Engineer: How does the starting design, a 77-residue minibinder, sit on its target, 2-amino-4-hydroxy-6-hydroxymethyldihydropteridine pyrophosphokinase from Pseudomonadota?

Target: MTAAYVGLGANLDGPRRQVLAALEELAQLPRTQLTARSSLYRSAPLGHLEQPEFINAVARLETALEPEALWAALQAIERAHGRERTFRDAPRTLDLDLLLYGEARIASPALTVPHPRLHERAFVLLPLTEIDPQAQIPGYGRAHTLLGRCAGQVIERLSS

Starting design: MLTPEQRELRRLKRKFKREKRERDAVFADGIGVELEREYFARVPLLEEAESVGEFERALWRIEGLRARKLAAKEAAQ

Analyst: All structures and outcomes here are predicted, not measured. The binder docks mainly through helix 3. Its Trp60 sits among target Leu99, His115, Leu118, Phe123 and Val124. Binder Arg57 and Arg61 pair with target Asp95, Glu56 pairs with target Arg117 and Arg121, and Arg68 reaches the target loop around Pro109. This design is the first reference, the best so far against which a variant is judged.

Engineer: Binder Leu35 grazes target Pro109, and Glu63 rests against target Arg117. Does predicted binding rise after Leu35Arg and Glu63Arg?

Analyst: No, it falls sharply, and the variant has no reliable placement. An arginine facing target Arg117 probably brings repulsion, though either swap could contribute.

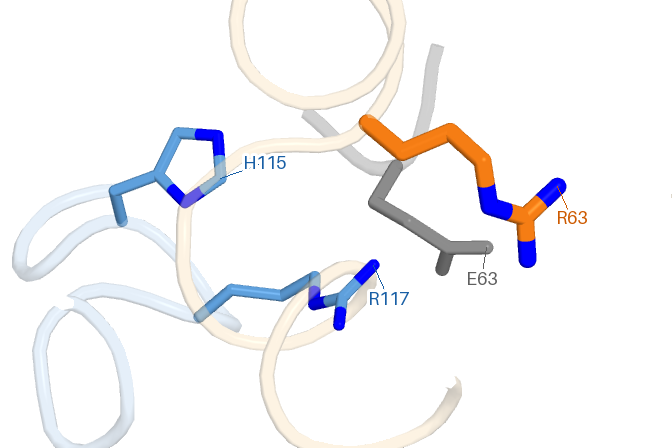
Glu63Arg overlaid on the reference pose near target His115 and Arg117, with the old side chain gray, the new orange and target residues blue. Only one of the repeated predictions is pictured each time, with dashes for its possible hydrogen bonds; the discussion ignores those that don't recur across predictions.

Engineer: Binder Leu59 brushes target Arg117, while Arg68 hydrogen-bonds to the backbone of target Pro109 and Ala110. Is Leu59Ile with Arg68Lys better, worse or the same?

Analyst: Far worse in the prediction, with the docking uncertain. Lysine keeps the charge but may not reproduce arginine's spread of hydrogen bonds. The isoleucine's share is unknown.

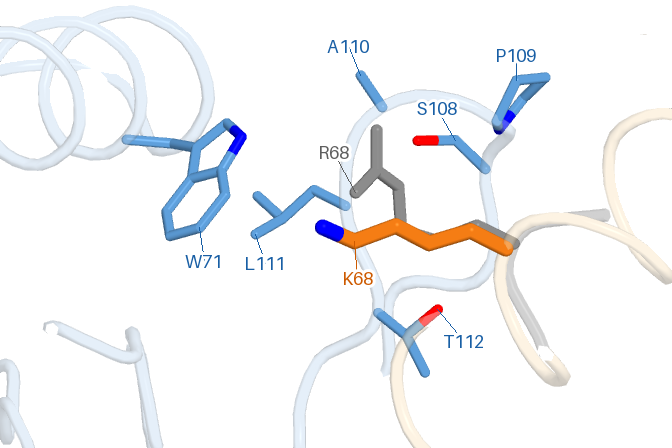
Arg68Lys beside target Pro109, Ala110 and Leu111.

Engineer: Could Gly64Asp with Ala72Gln weaken the interaction? The glycine skims target Thr112, His115 and Pro116, and the alanine lies against target Pro109.

Analyst: Yes, the pair is predicted to weaken it, and no clear binding mode emerges. Glycine may let the helix approach closely where aspartate lacks room.

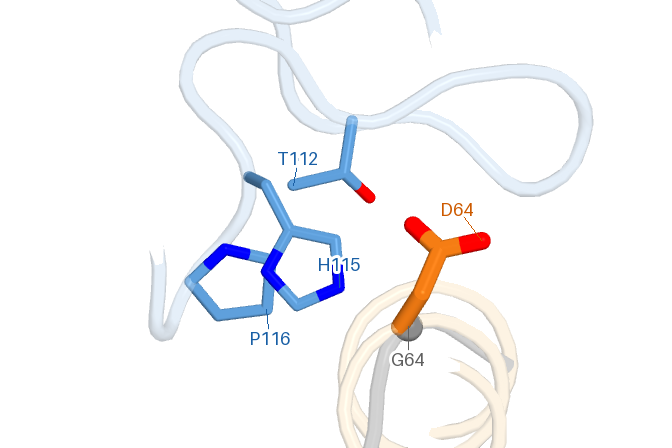
Gly64Asp facing target Thr112, His115 and Pro116.

Engineer: Binder Ala71 touches target Ser108. Is the effect of Ala71Val on affinity positive, negative or null?

Analyst: About null, as computed. Valine also reaches target Ala107 and Pro109, so this edge seems to accept a little bulk without rewarding it. The reference keeps alanine.

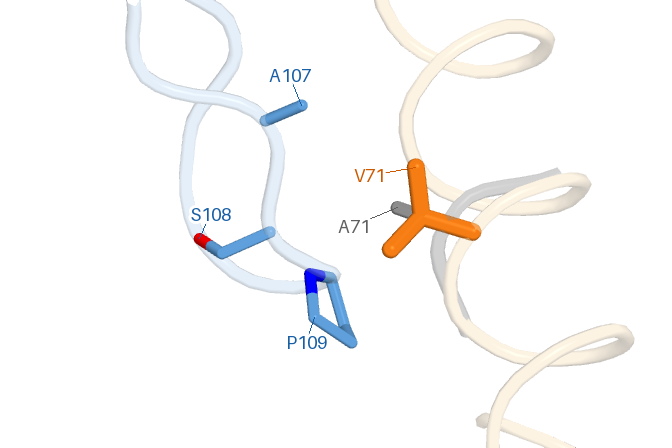
Ala71Val beside target Ala107, Ser108 and Pro109.

Engineer: Binder Arg61 forms salt bridges with target Glu78, Asp95 and Asp97, and Arg68 holds the target's Pro109 loop. Do Arg61Lys and Arg68His improve recognition?

Analyst: No, predicted recognition worsens greatly, leaving no trustworthy pose. Histidine may be too short to reach the loop backbone, though the lysine could also cost something.

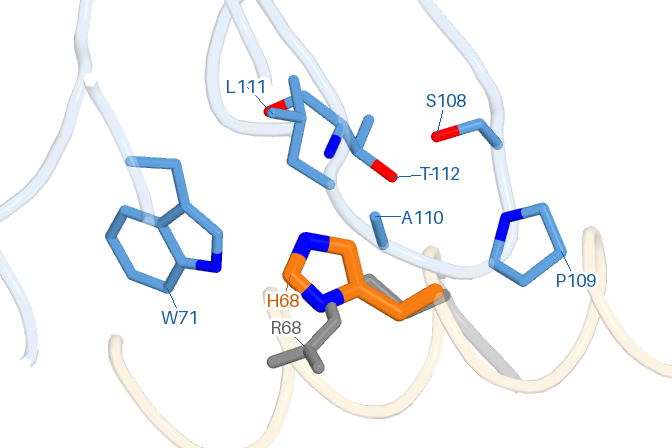
Arg68His near target Pro109, Ala110 and Leu111.

Engineer: In helix 1, binder Glu5 just reaches target Pro45. In helix 2, Arg42 sits near target Arg92. Determine whether binding rises after Glu5Asp and Arg42Glu.

Analyst: Yes, predicted binding rises, and both swaps enter the reference. Asp5 settles against target Pro45 and Glu42 forms a salt bridge with target Arg92, although binder Arg61 loses its bridge to target Asp97. Turning repulsion into attraction is a plausible reason, but neither swap is tested alone.

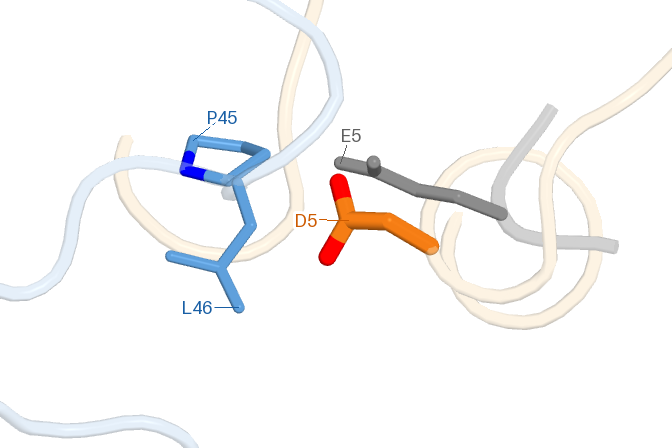
Glu5Asp beside target Pro45 and Leu46.

Engineer: Binder Arg57 lies against target Phe54 and pairs with Asp95, while Ala72 meets target Pro109. How does Arg57Tyr with Ala72Leu compare with the reference?

Analyst: It is predicted to be far worse and cannot be placed with confidence. Tyrosine gives up the salt bridge, and either bulky newcomer may crowd its site.

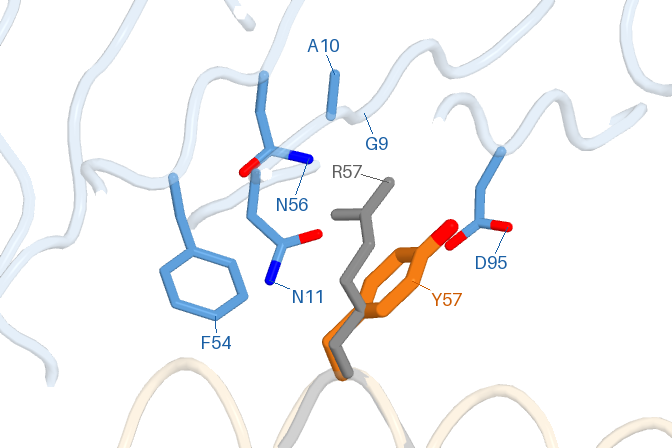
Arg57Tyr overlaid on the reference pose near target Phe54, Asn56 and Asp95.

Engineer: Could Arg57Ile with Trp60Gln weaken the interaction? That arginine contacts target Phe54 and Asp95, and the tryptophan fills its pocket, hydrogen-bonding to target Asp97.

Analyst: Yes, the modelled interaction is much weaker, with no settled pose. Glutamine probably cannot replace the broad ring's packing, and isoleucine offers nothing to polar neighbours.

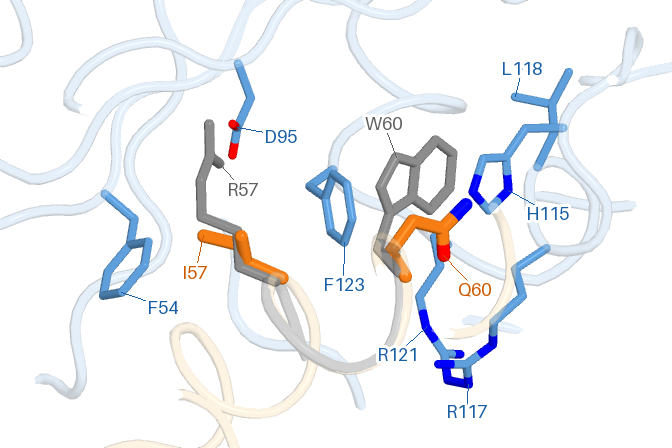
Trp60Gln and Arg57Ile overlaid on the reference pose near target Phe54, Asp95, His115 and Phe123.

Engineer: Binder Leu59 now leans on target Arg117, next to Trp60 in its pocket. Is the effect of Leu59Tyr with Trp60Phe positive, negative or null?

Analyst: Strongly negative for predicted affinity, and the docking is unresolved. Phenylalanine is smaller and lacks the ring NH that can bond to target Asp97, so aromatic character alone may not suffice. The tyrosine may also interfere.

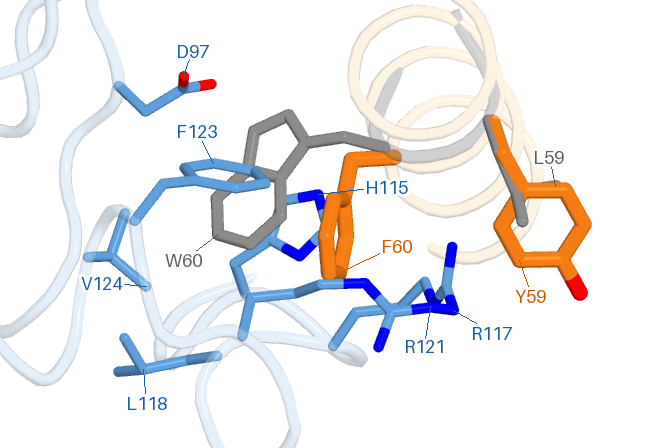
Trp60Phe and Leu59Tyr overlaid on the reference pose near target Asp97, Arg117 and Phe123.

Engineer: Do Leu59Val and Arg61Val improve recognition? The leucine contacts target Arg117, and the arginine bridges to target Glu78 and Asp95, close to the like-charged Arg92.

Analyst: No, computed recognition is far poorer, without a dependable pose. Valine cannot bond to those acids, and two beta-branched residues may destabilize helix 3.

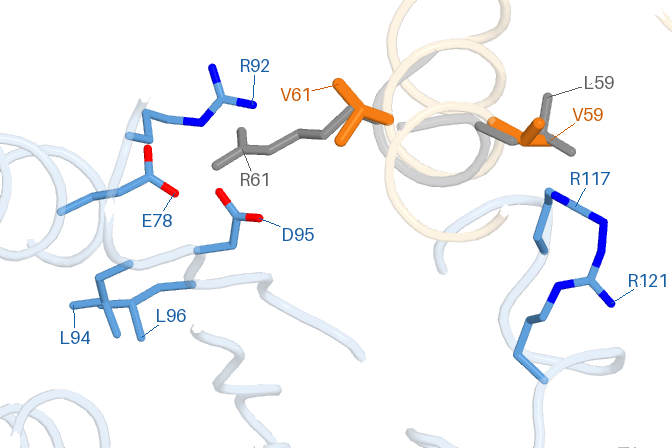
Arg61Val and Leu59Val overlaid on the reference pose near target Glu78, Asp95 and Arg117.

Engineer: Binder Gln6, in helix 1, grazes target His48. Does binding rise after Gln6Asn?

Analyst: No, predicted binding stays about flat, and the swap is not kept. The shorter asparagine makes no lasting contact, suggesting that this touch matters little.

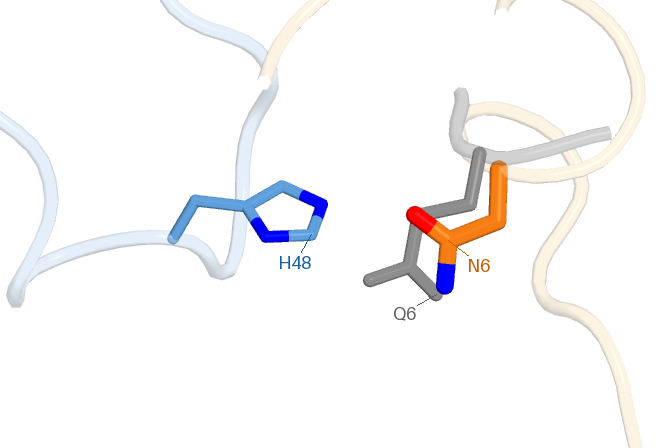
Gln6Asn near target His48.

Engineer: Binder Glu63 rests on target Arg117. Is Glu63Trp better, worse or the same?

Analyst: Far worse by prediction, with no convincing placement. This lone swap shows that the position matters. A modest, acidic side chain probably suits the target arginine better than a large ring or another positive charge.

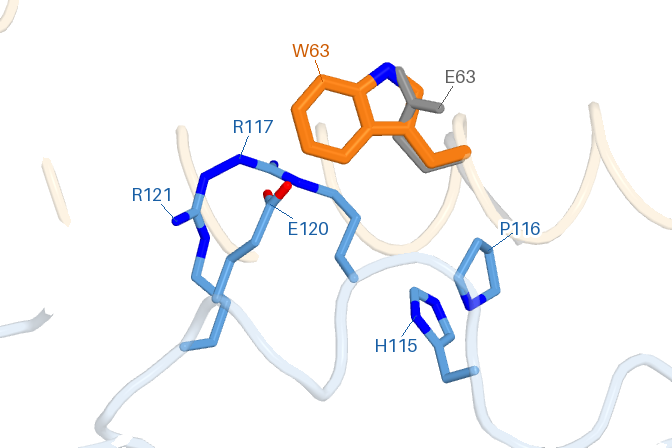
Glu63Trp overlaid on the reference pose near target Pro116, Arg117 and Glu120.

Engineer: Could Leu59Phe with Ala72Glu weaken the interaction? The old residues touch target Arg117 and Pro109, respectively.

Analyst: Yes, it is expected to weaken greatly. With the pose uncertain, no contacts explain why, and neither the added bulk nor the added charge can be singled out.

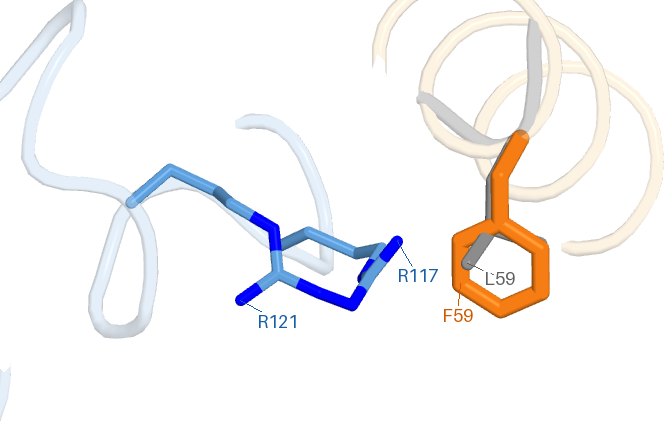
Leu59Phe overlaid on the reference pose near target Arg117 and Arg121.

Engineer: Binder Arg57 still contacts target Phe54 and pairs with Asp95. Is the effect of Arg57His positive, negative or null?

Analyst: Positive for predicted affinity, so His57 joins the reference. It gives up the salt bridge but nestles against target Phe54 and Phe123 and hydrogen-bonds to Asn56. A compact polar ring seems to fit here, where tyrosine may be too long and isoleucine cannot make that bond.

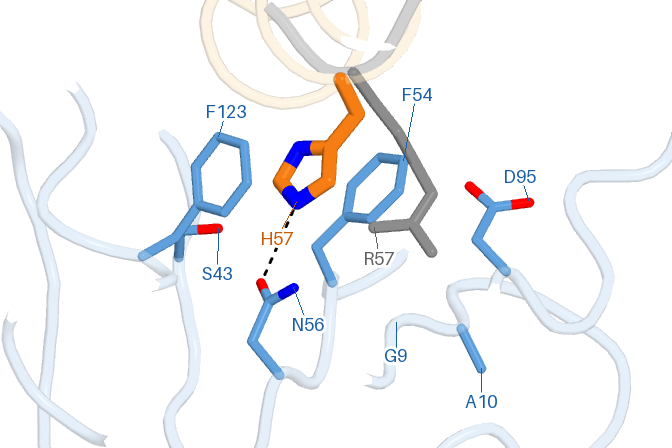
Arg57His among target Phe54, Asn56, Asp95 and Phe123.

Engineer: Binder Pro44, in helix 2, has no stable target contact, and Arg61 now bridges only to target Asp95. Do Pro44Ile and Arg61Lys improve recognition?

Analyst: No, modelled recognition worsens. Ile44 makes no steady contact either, while Lys61 bridges to target Glu78, Asp95 and Asp97. Binder Glu54 gains a hydrogen bond to target Asn11 but leaves Phe54, and binder Ser51 leaves target Pro45. Lost packing or an altered helix 2 may outweigh the added salt bridges.

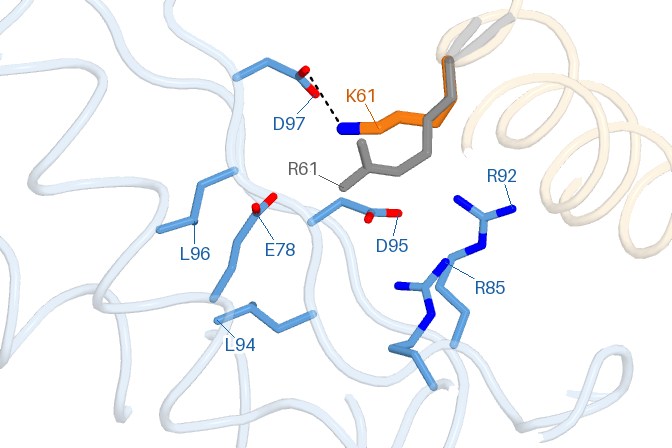
Arg61Lys facing target Glu78, Asp95 and Asp97.

Engineer: In this reference, binder Glu42 has no steady partner, and His57 contacts target Phe54, Asn56 and Phe123. Determine whether binding rises after Glu42Tyr and His57Arg.

Analyst: No, predicted binding falls steeply, and the binder shifts. Its Tyr42 and Leu45 meet target Pro91, while Arg57 regains target Asp95 and bonds to the Gly9 backbone. Losing histidine's fit probably hurts, and removing an acid near target Arg92 may add to it.

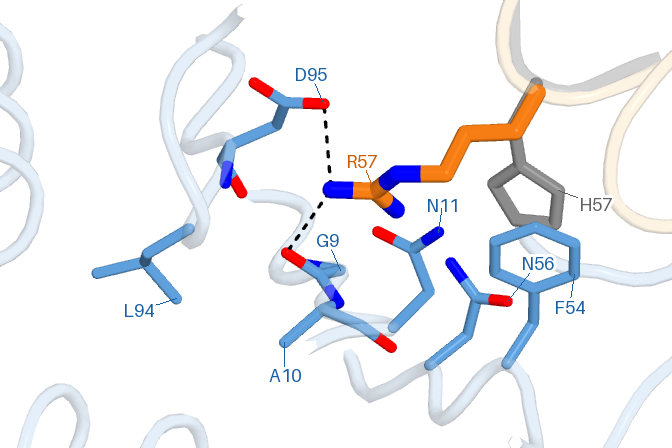
His57Arg near target Gly9, Asn11, Phe54 and Asp95.

Engineer: Binder Glu50, in a loop, brushes target Gln51, and Arg61 pairs with target Asp95. Is Glu50Gln with Arg61Met better, worse or the same?

Analyst: Far worse as computed, with no reliable docking. Methionine, like valine, probably leaves target Asp95 without a polar partner.

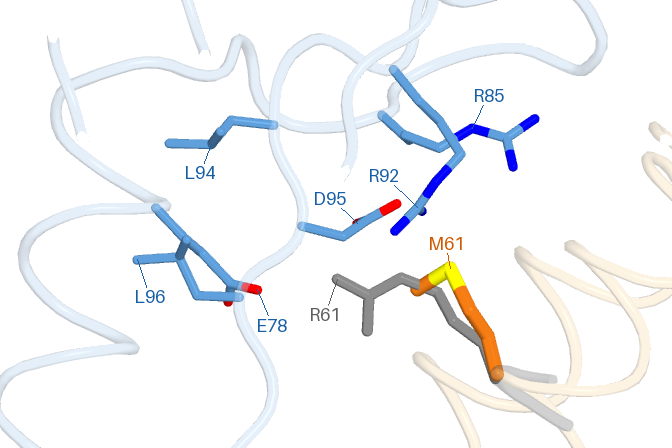
Arg61Met near target Glu78, Arg92 and Asp95.

Engineer: Could Glu50Arg with Arg61Asn weaken the interaction? They replace the same contacts with target Gln51 and Asp95.

Analyst: Unlikely; they are predicted to strengthen it, and both enter the reference. Arg50 lies against target Pro52, and Asn61 hydrogen-bonds to target Asp95. Binder Ala41 also meets target Thr86, and binder Glu54 trades target Phe54 for a hydrogen bond to Asn11. A neutral amide may satisfy the acid without repelling target Arg92, though the credit cannot be divided between the swaps.

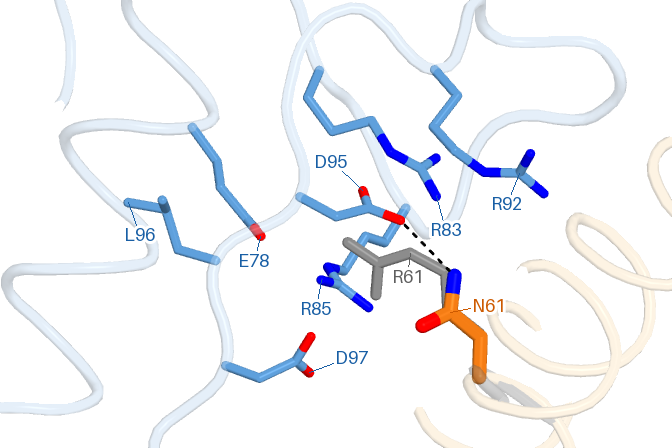
Arg61Asn near target Arg92, Asp95 and Asp97.

Engineer: Binder Glu56 pairs with target Arg121, and Asn61 bonds to target Asp95. Do Glu56Asp and Asn61Arg improve recognition?

Analyst: No, predicted recognition worsens. Asp56 keeps the salt bridge, and Arg61 bridges to target Glu78, Asp95 and Asp97 but sits close to Arg92. Helix 2 also loses packing against target Arg85 and Thr86. The repulsion and lost packing plausibly outweigh the new bridges.

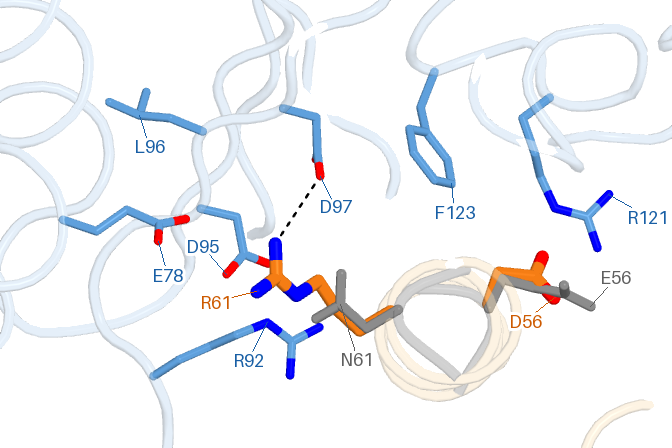
Asn61Arg and Glu56Asp near target Glu78, Arg92, Asp95 and Arg121.

Engineer: Which design is best overall?

Analyst: The one carrying Glu5Asp, Arg42Glu, Glu50Arg, Arg57His and Arg61Asn. It is predicted to bind far better than the start, with a confidently modelled interface.

Final design: MLTPDQRELRRLKRKFKREKRERDAVFADGIGVELEREYFAEVPLLEEARSVGEFEHALWNIEGLRARKLAAKEAAQ

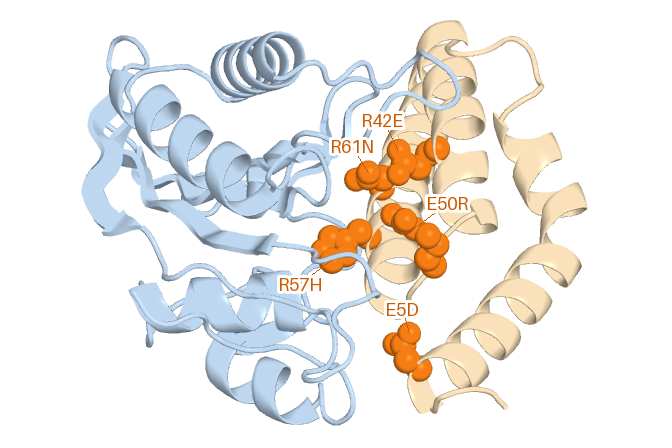
The final complex, with the target pale blue, the binder pale orange and side chains that differ from the start as orange spheres.

Engineer: What does this target want from a binder?

Analyst: The predictions favor a helix anchored by Trp60, which fills the pocket and bonds to target Asp97 and His115, and by Arg68, which holds the backbone of the target's Pro109 loop. Both are only replaced alongside other swaps, so their importance rests partly on their contacts. The binder does best with a compact polar ring at 57, a neutral hydrogen-bond donor at 61, and glutamates at 42, 56 and 63 facing target arginines. Leu59, the small Gly64 and Ala72, and the Asp5 and Arg50 that touch target prolines complete the favored surface.

The predictions disfavor bulk at binder position 63 and, on the evidence of paired swaps, nonpolar residues at 61, smaller residues at 60 or 68, and positive charge near target Arg92 or Arg117. Around target Asp95, a close polar fit appears to count for more than extra salt bridges.